Recognition of a PemK/MazF family toxin by a minibinder

A phenylalanine stands out from one strand of the target, a type II toxin-antitoxin system PemK/MazF family toxin from Levilactobacillus, and several side chains of a 66-residue minibinder gather around it. All structures and effects on binding described here come from computation, not experiment.

Target sequence: MDIAIADVPYDDGKTFKTRPALLVSIDGQQATVFKITTKYEEKSEAIKKFYYPIEFWREAGLDKASFVDTHMTYTLATEFMLKNPPIGVLTDTDVIKLFNFIKANQKDSV

Starting binder: HPLTLREKARLFPRLWNEALAKYGPSEEGRRTYRHPKTGQVVIAARLNERAFNEAWDRYEAIVAAA

That phenylalanine, target Phe16, meets binder Tyr33, His35, Pro36 and Val42. Nearby, the binder's second strand pairs with the target backbone at Thr73 and Thr75. Its first helix runs past target Asp92, Phe99 and Val24, and its second lies against target Phe99, Ile102, Lys103 and Gln106. Every replacement is made in the binder, and each design is compared with the working design, the best so far, which is initially the starting binder.

The replacement p.Ile43Val, in the second strand, leaves the ranking about the same. Both residues hydrogen-bond to target Thr75 through the backbone, which a slightly shorter side chain need not disturb. Ile43 stays.

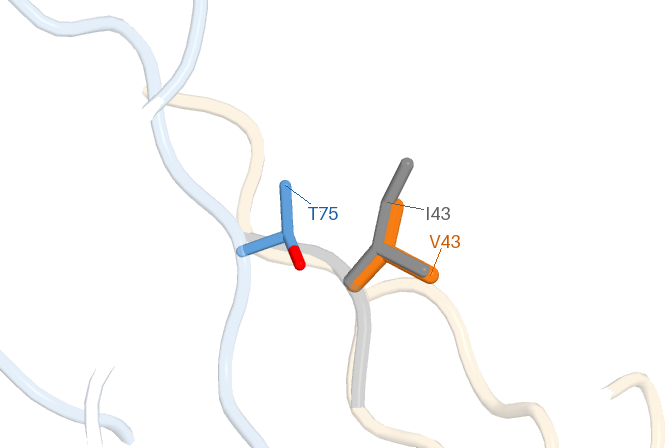
The p.Ile43Val replacement beside target Thr75, with the old side chain gray, the new one orange and target residues blue. In every panel, a dashed line is a polar contact in that particular model; only those that persist from model to model count as bonds in the text.

With p.Tyr33Ile in the first strand and p.Asp57Asn in the second helix, predicted affinity is essentially unchanged. Isoleucine covers target Pro9, Gly13 and Phe16 as tyrosine does, while asparagine gives up the salt bridge to target Lys103. Neither the ring nor that charge pair seems essential, and neither replacement is kept.

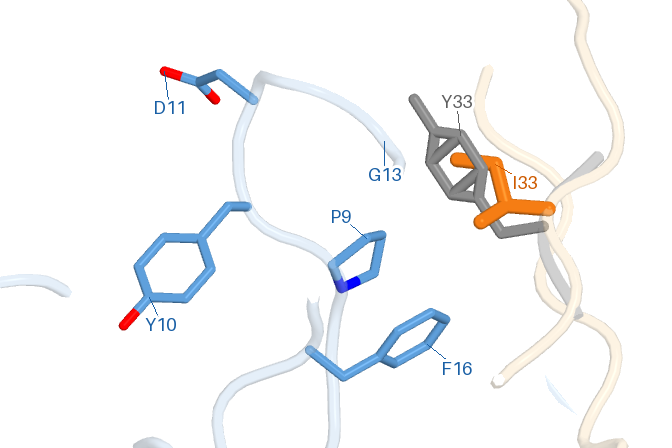
The p.Tyr33Ile replacement with target Pro9, Gly13 and Phe16.

Combining p.Asn17Asp in the first helix with p.Val42Ile in the second strand has a neutral predicted effect. Asp17 loses the hydrogen bonds to target Ser25 and the Ile26 backbone and brings a like charge near target Asp27. Ile42 preserves the packing against target Pro9, Phe16 and Tyr74. A loss and a gain may cancel, or both may be small; the pair is set aside.

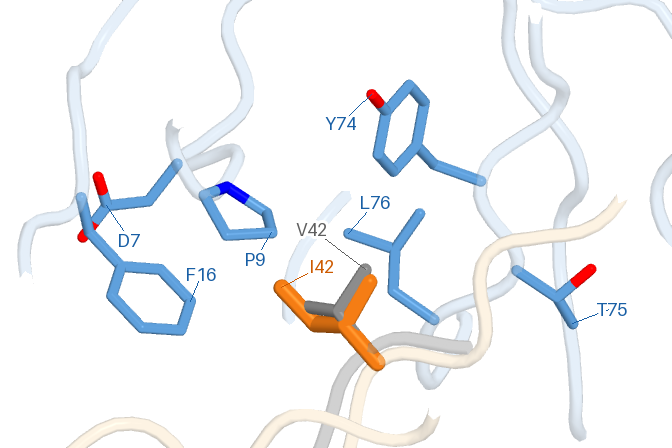
The p.Val42Ile replacement with target Pro9, Phe16 and Tyr74.

The design carrying p.Arg34Val ranks level with the working design. Either side chain at this first-strand position only grazes target Phe16, so the charge probably contributes little. Arg34 remains.

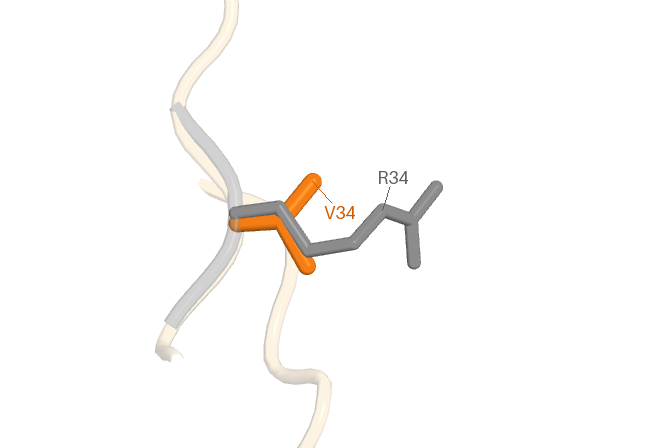
The p.Arg34Val replacement, with no target residue close enough to be drawn.

For p.Tyr33Phe, the modelled interface holds steady. The ring still rests on target Pro9, Gly13 and Phe16, which suggests that this patch has little use for the tyrosine hydroxyl. The working design is unchanged.

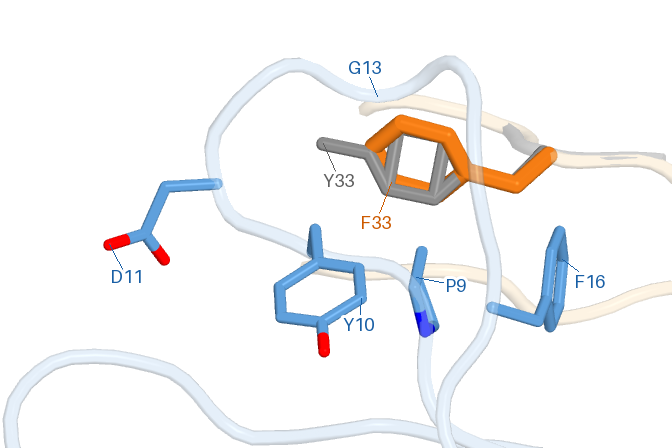
The p.Tyr33Phe replacement with target Pro9, Gly13 and Phe16.

The predicted effect of p.Glu49Gln, in the second helix, is neutral. Glutamine stays against target Gln106, and its amide donates a hydrogen bond to the target Ile102 backbone. Binder Trp56 also gains a hydrogen bond to target Asn100, while binder Pro13 leaves target Val24. The exchange brings no net advantage and is not adopted.

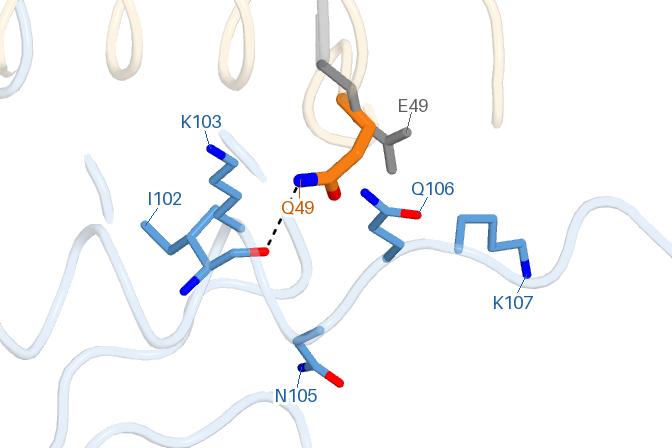
The p.Glu49Gln replacement with target Ile102, Lys103 and Gln106.

With p.Ala45Phe in the second strand, the modelled interface improves. The backbone hydrogen bonds to target Thr73 persist, and the new ring lies over target Thr73 and Thr75, plausibly burying threonine surface that alanine cannot reach. The first helix also resettles: binder Leu5 meets target Ile96, Ala9 meets target Asp92, and Arg6 takes over the Asp92 salt bridge from Lys8, although some packing on target Val24 and Ser25 is lost. This becomes the working design.

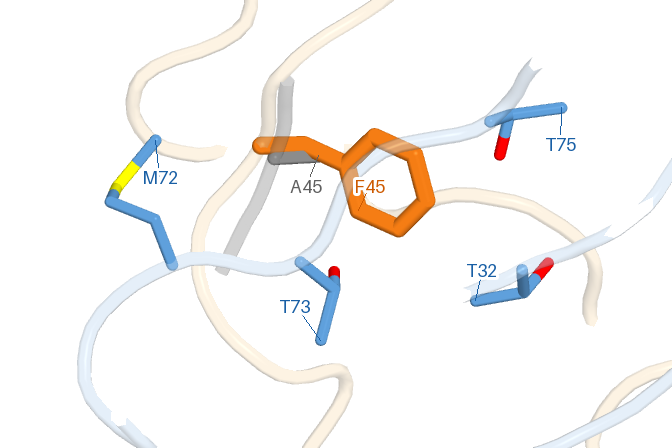
The p.Ala45Phe replacement with target Met72, Thr73 and Thr75.

The pair p.Ile43Arg and p.Phe45Arg gives a poorer predicted binder. The strands remain paired, but Arg45 does not reproduce the ring's packing on the target threonines, and neither arginine finds a charged partner. The first helix also loses its new contacts. Lost packing is a likely contributor, though the replacements cannot be judged separately. Both are dropped.

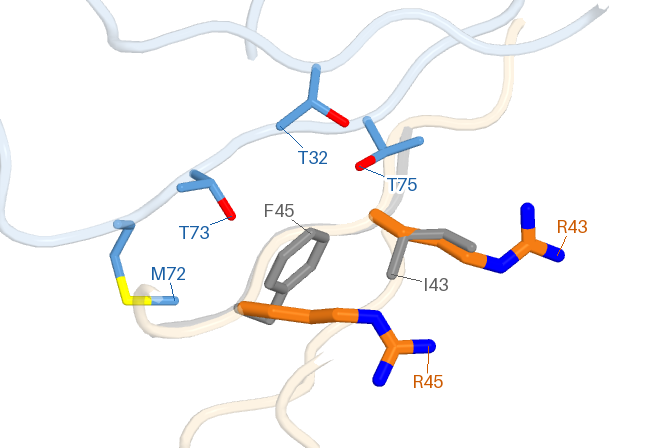
The p.Phe45Arg and p.Ile43Arg replacements with target Thr73 and Thr75.

Predicted affinity scarcely moves with p.Thr32Ile. Neither residue at this first-strand position holds a lasting contact with the target, and a new touch between binder Leu20 and target Ser25 brings no evident benefit. The binder keeps Thr32.

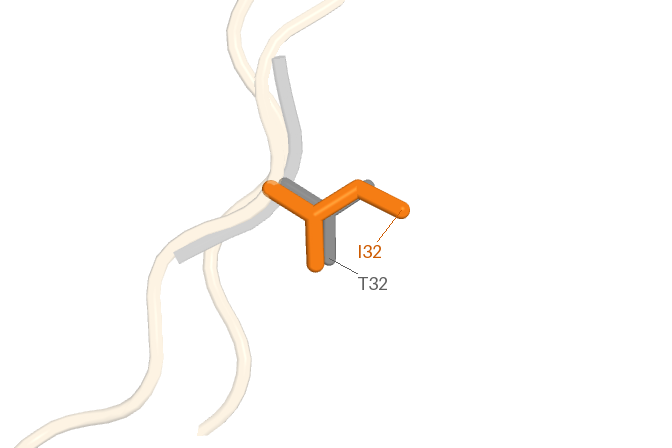
The p.Thr32Ile replacement, with no target residue near enough to be shown.

A design with p.Ile43Leu and, in the loop after the second strand, p.Leu47Phe ranks lower. Phe47 still touches target Phe34 and Ile102 and adds a backbone hydrogen bond to target His71, while Leu43 stays paired with target Thr75. However, binder Phe45 loses packing and a hydrogen bond at target Thr73, and binder Arg46 loses its bond to His71. The bulkier loop residue may displace its neighbours, though Leu43 could share responsibility. Neither is retained.

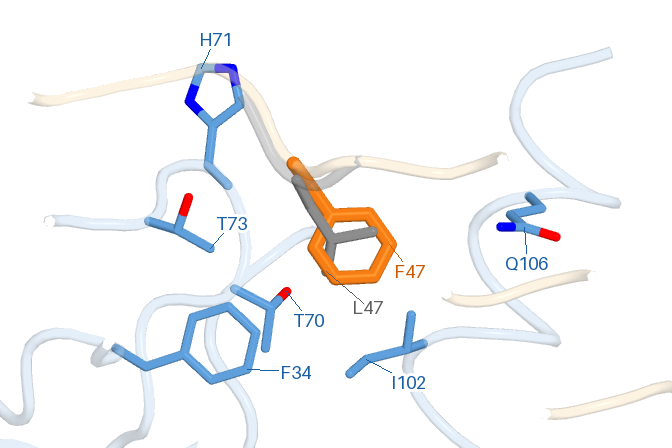
The p.Leu47Phe replacement with target Phe34, His71, Thr73 and Ile102.

The replacement p.Glu49Lys makes no appreciable difference to predicted affinity. Glutamate rests against target Gln106, whereas lysine here only brushes it and finds no hydrogen-bonding partner. The working design keeps Glu49.

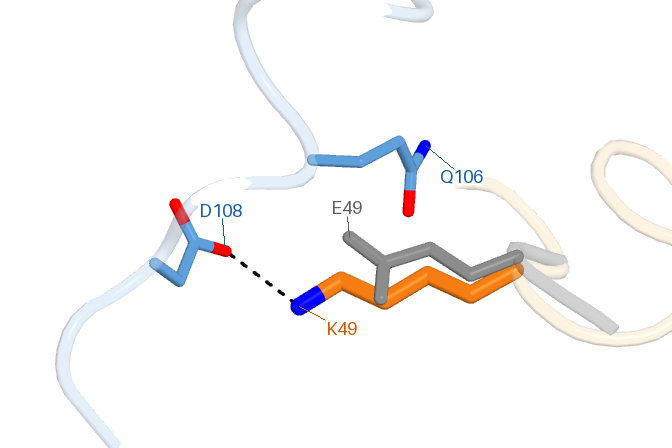
The p.Glu49Lys replacement with target Gln106 and Asp108.

Together, p.Leu5Gln in the first helix and p.Tyr33Val leave the ranking much as it was. Gln5 trades packing on target Asp92 for a hydrogen bond to target Thr93 and still touches target Ile96. Even the small valine reaches target Pro9, Gly13 and Phe16, so this patch appears to accept nonpolar side chains of quite different sizes. Neither is carried forward.

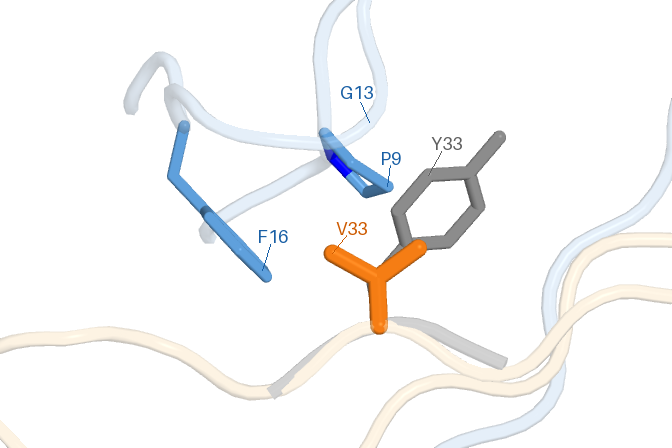
The p.Tyr33Val replacement with target Pro9, Gly13 and Phe16.

With p.Ala9Ile in the first helix and p.Tyr33Arg, the modelled interface deteriorates sharply. Ile9 touches the same target residues as alanine, Asp92, Val95 and Ile96, but binder Leu5 and Arg6 lose their hold on Asp92, and binder Pro13 leaves target Met1. Arg33 keeps the old packing and adds a hydrogen bond to the target Gly13 backbone. Crowding under the helix, a charge on a nonpolar patch, or both could be responsible. The pair is discarded.

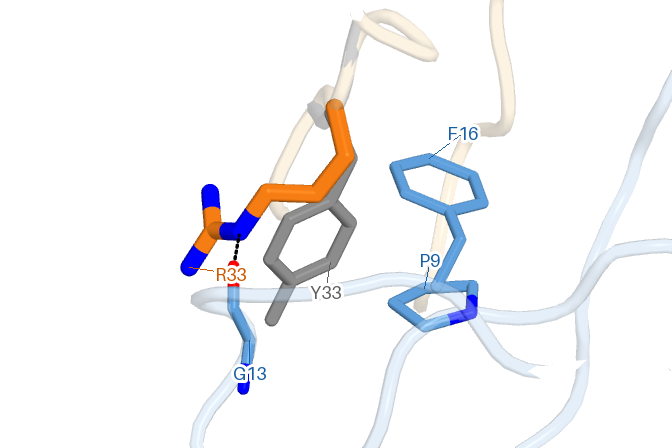
The p.Tyr33Arg replacement with target Pro9, Gly13 and Phe16.

The predicted effect of p.Tyr33Asp with p.Phe52Met, in the second helix, is negative. Asp33 keeps tyrosine's neighbours but sets a carboxylate against a largely nonpolar surface. Met52 retains target Ile102 and reaches Gln106, yet loses Phe99 and Lys103, and binder residues 46, 47 and 49 also shed contacts. A flexible methionine may fill this space less well than a flat ring, although its share is not isolated. Tyr33 and Phe52 stay.

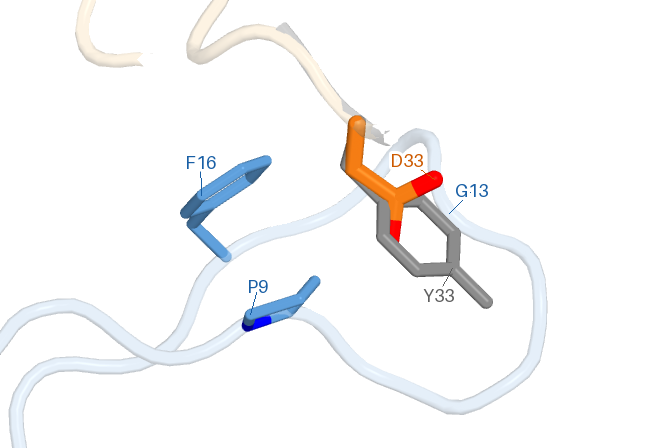
The p.Tyr33Asp replacement with target Pro9, Gly13 and Phe16.

Predicted affinity is lower with p.His35Arg in the first strand and p.Phe45Ala. Arg35 forms a salt bridge with target Asp7 and still touches target Phe16. Ala45 keeps the backbone bonds but uncovers the target threonines, and the first helix returns toward its starting contacts. Reversing the earlier gain at position 45 could account for the result, so arginine need not be harmful. The working design stands.

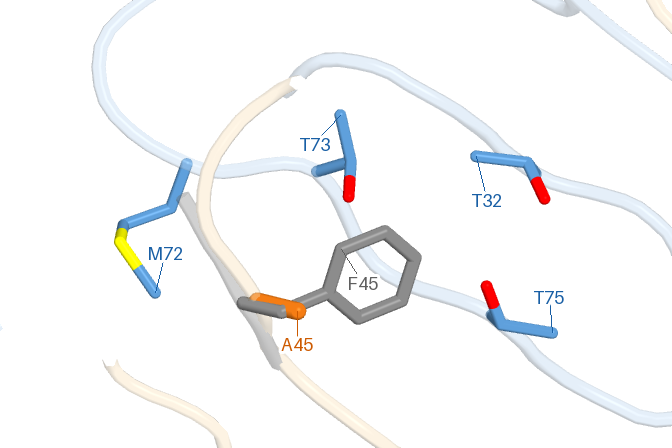
The p.Phe45Ala replacement with target Met72, Thr73 and Thr75.

The combination of p.Ile43Thr and p.Glu49Thr ranks far lower. Thr43 preserves the backbone bond to target Thr75, and Thr49 still meets target Gln106. Elsewhere, binder Pro13 leaves target Met1 and binder Asn53 loses a hydrogen bond to target Lys103. These modest changes do not explain so large a fall. Both replacements are abandoned.

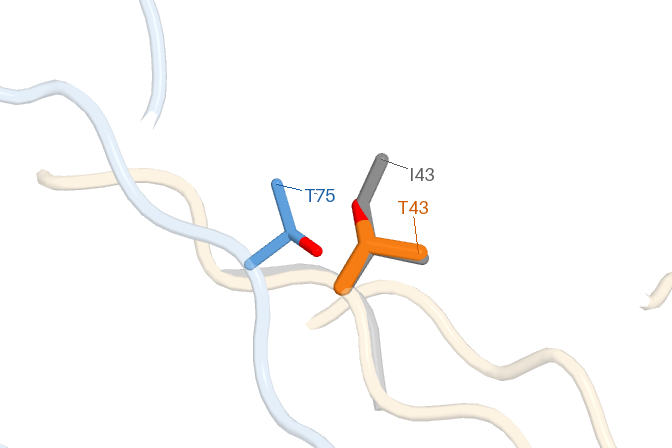
The p.Ile43Thr replacement beside target Thr75.

With p.Leu47Ile and, in the second helix, p.Trp56Phe, the design is a poorer predicted binder. Ile47 keeps target Phe34 but loses Ile102, and the smaller ring at 56 keeps target Phe99 and Lys103 but loses Asn100. Binder Asp57 regains its salt bridge to Lys103, while the first helix loses contacts at target Asp92 and Ile96. Thinner packing along the target helix is a plausible cause, and the pair is not kept.

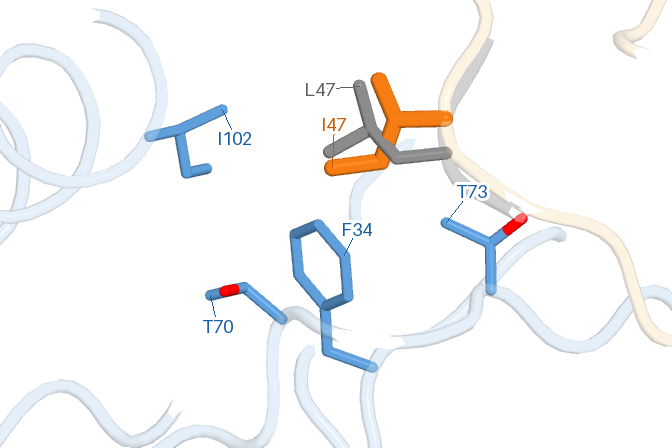
The p.Leu47Ile replacement with target Phe34, Thr73 and Ile102.

Pairing p.Phe45Ala with p.Glu49Lys has a positive predicted effect. Ala45 gives up the ring's packing but keeps the backbone bonds to target Thr73. Lys49 now lies against target Gln106 and hydrogen-bonds to target Ser109, while binder Phe52 gains Gln106 and binder Leu20 settles on target Val24 and Ser25. Since lysine is neutral alongside Phe45, the positions appear to be coupled, perhaps because the smaller residue lets the helices seat differently. This becomes the working design.

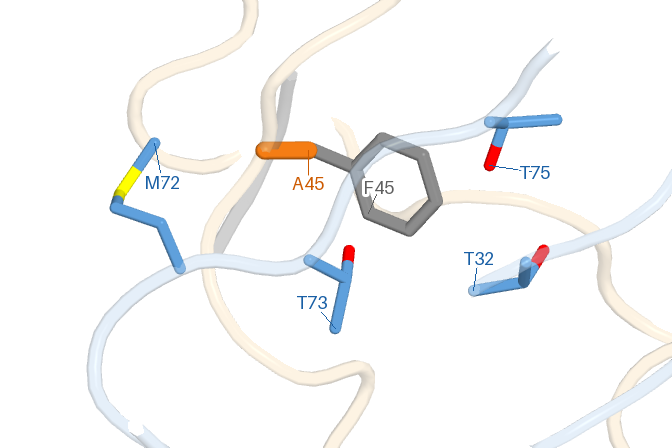
The p.Phe45Ala replacement with target Met72, Thr73 and Thr75.

That design is the best overall and a far better predicted binder than the start, with a confidently modelled interface. Because position 45 has returned to alanine, p.Glu49Lys is its only difference from the starting sequence.

Final binder: HPLTLREKARLFPRLWNEALAKYGPSEEGRRTYRHPKTGQVVIAARLNKRAFNEAWDRYEAIVAAA

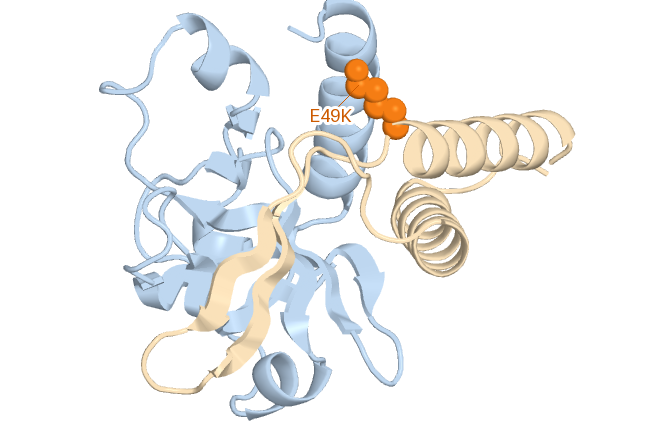
The whole final complex, with the target pale blue, the binder pale orange and the side chain that differs from the start as orange spheres.

Against this target, the predictions favor a binder strand paired through residues 43 and 45 with target Thr75 and Thr73, flanked by nonpolar packing. Isoleucine or valine suits position 43. Around target Pro9 and Phe16, binder position 33 accepts tyrosine, phenylalanine, isoleucine or valine, and position 42 accepts valine or isoleucine. Along the target helix, the favored design places a small Ala9 against Val95 and Ile96, Leu47 against Ile102, and aromatic Phe52 and Trp56 against Phe99, with binder Arg6 paired to target Asp92.

The predictions also favor choosing binder positions 45 and 49 together: phenylalanine helps when 49 is glutamate, but alanine with a lysine reaching target Gln106 and Ser109 ranks highest. They argue for avoiding charge at 33, arginine at 45, threonine at 43 and 49, extra bulk at 9, reshaping Leu47 and shrinking the rings at 52 and 56, though each of these warnings comes from paired replacements. An added hydrogen bond or salt bridge is no guarantee of higher predicted affinity, particularly when packing is lost elsewhere.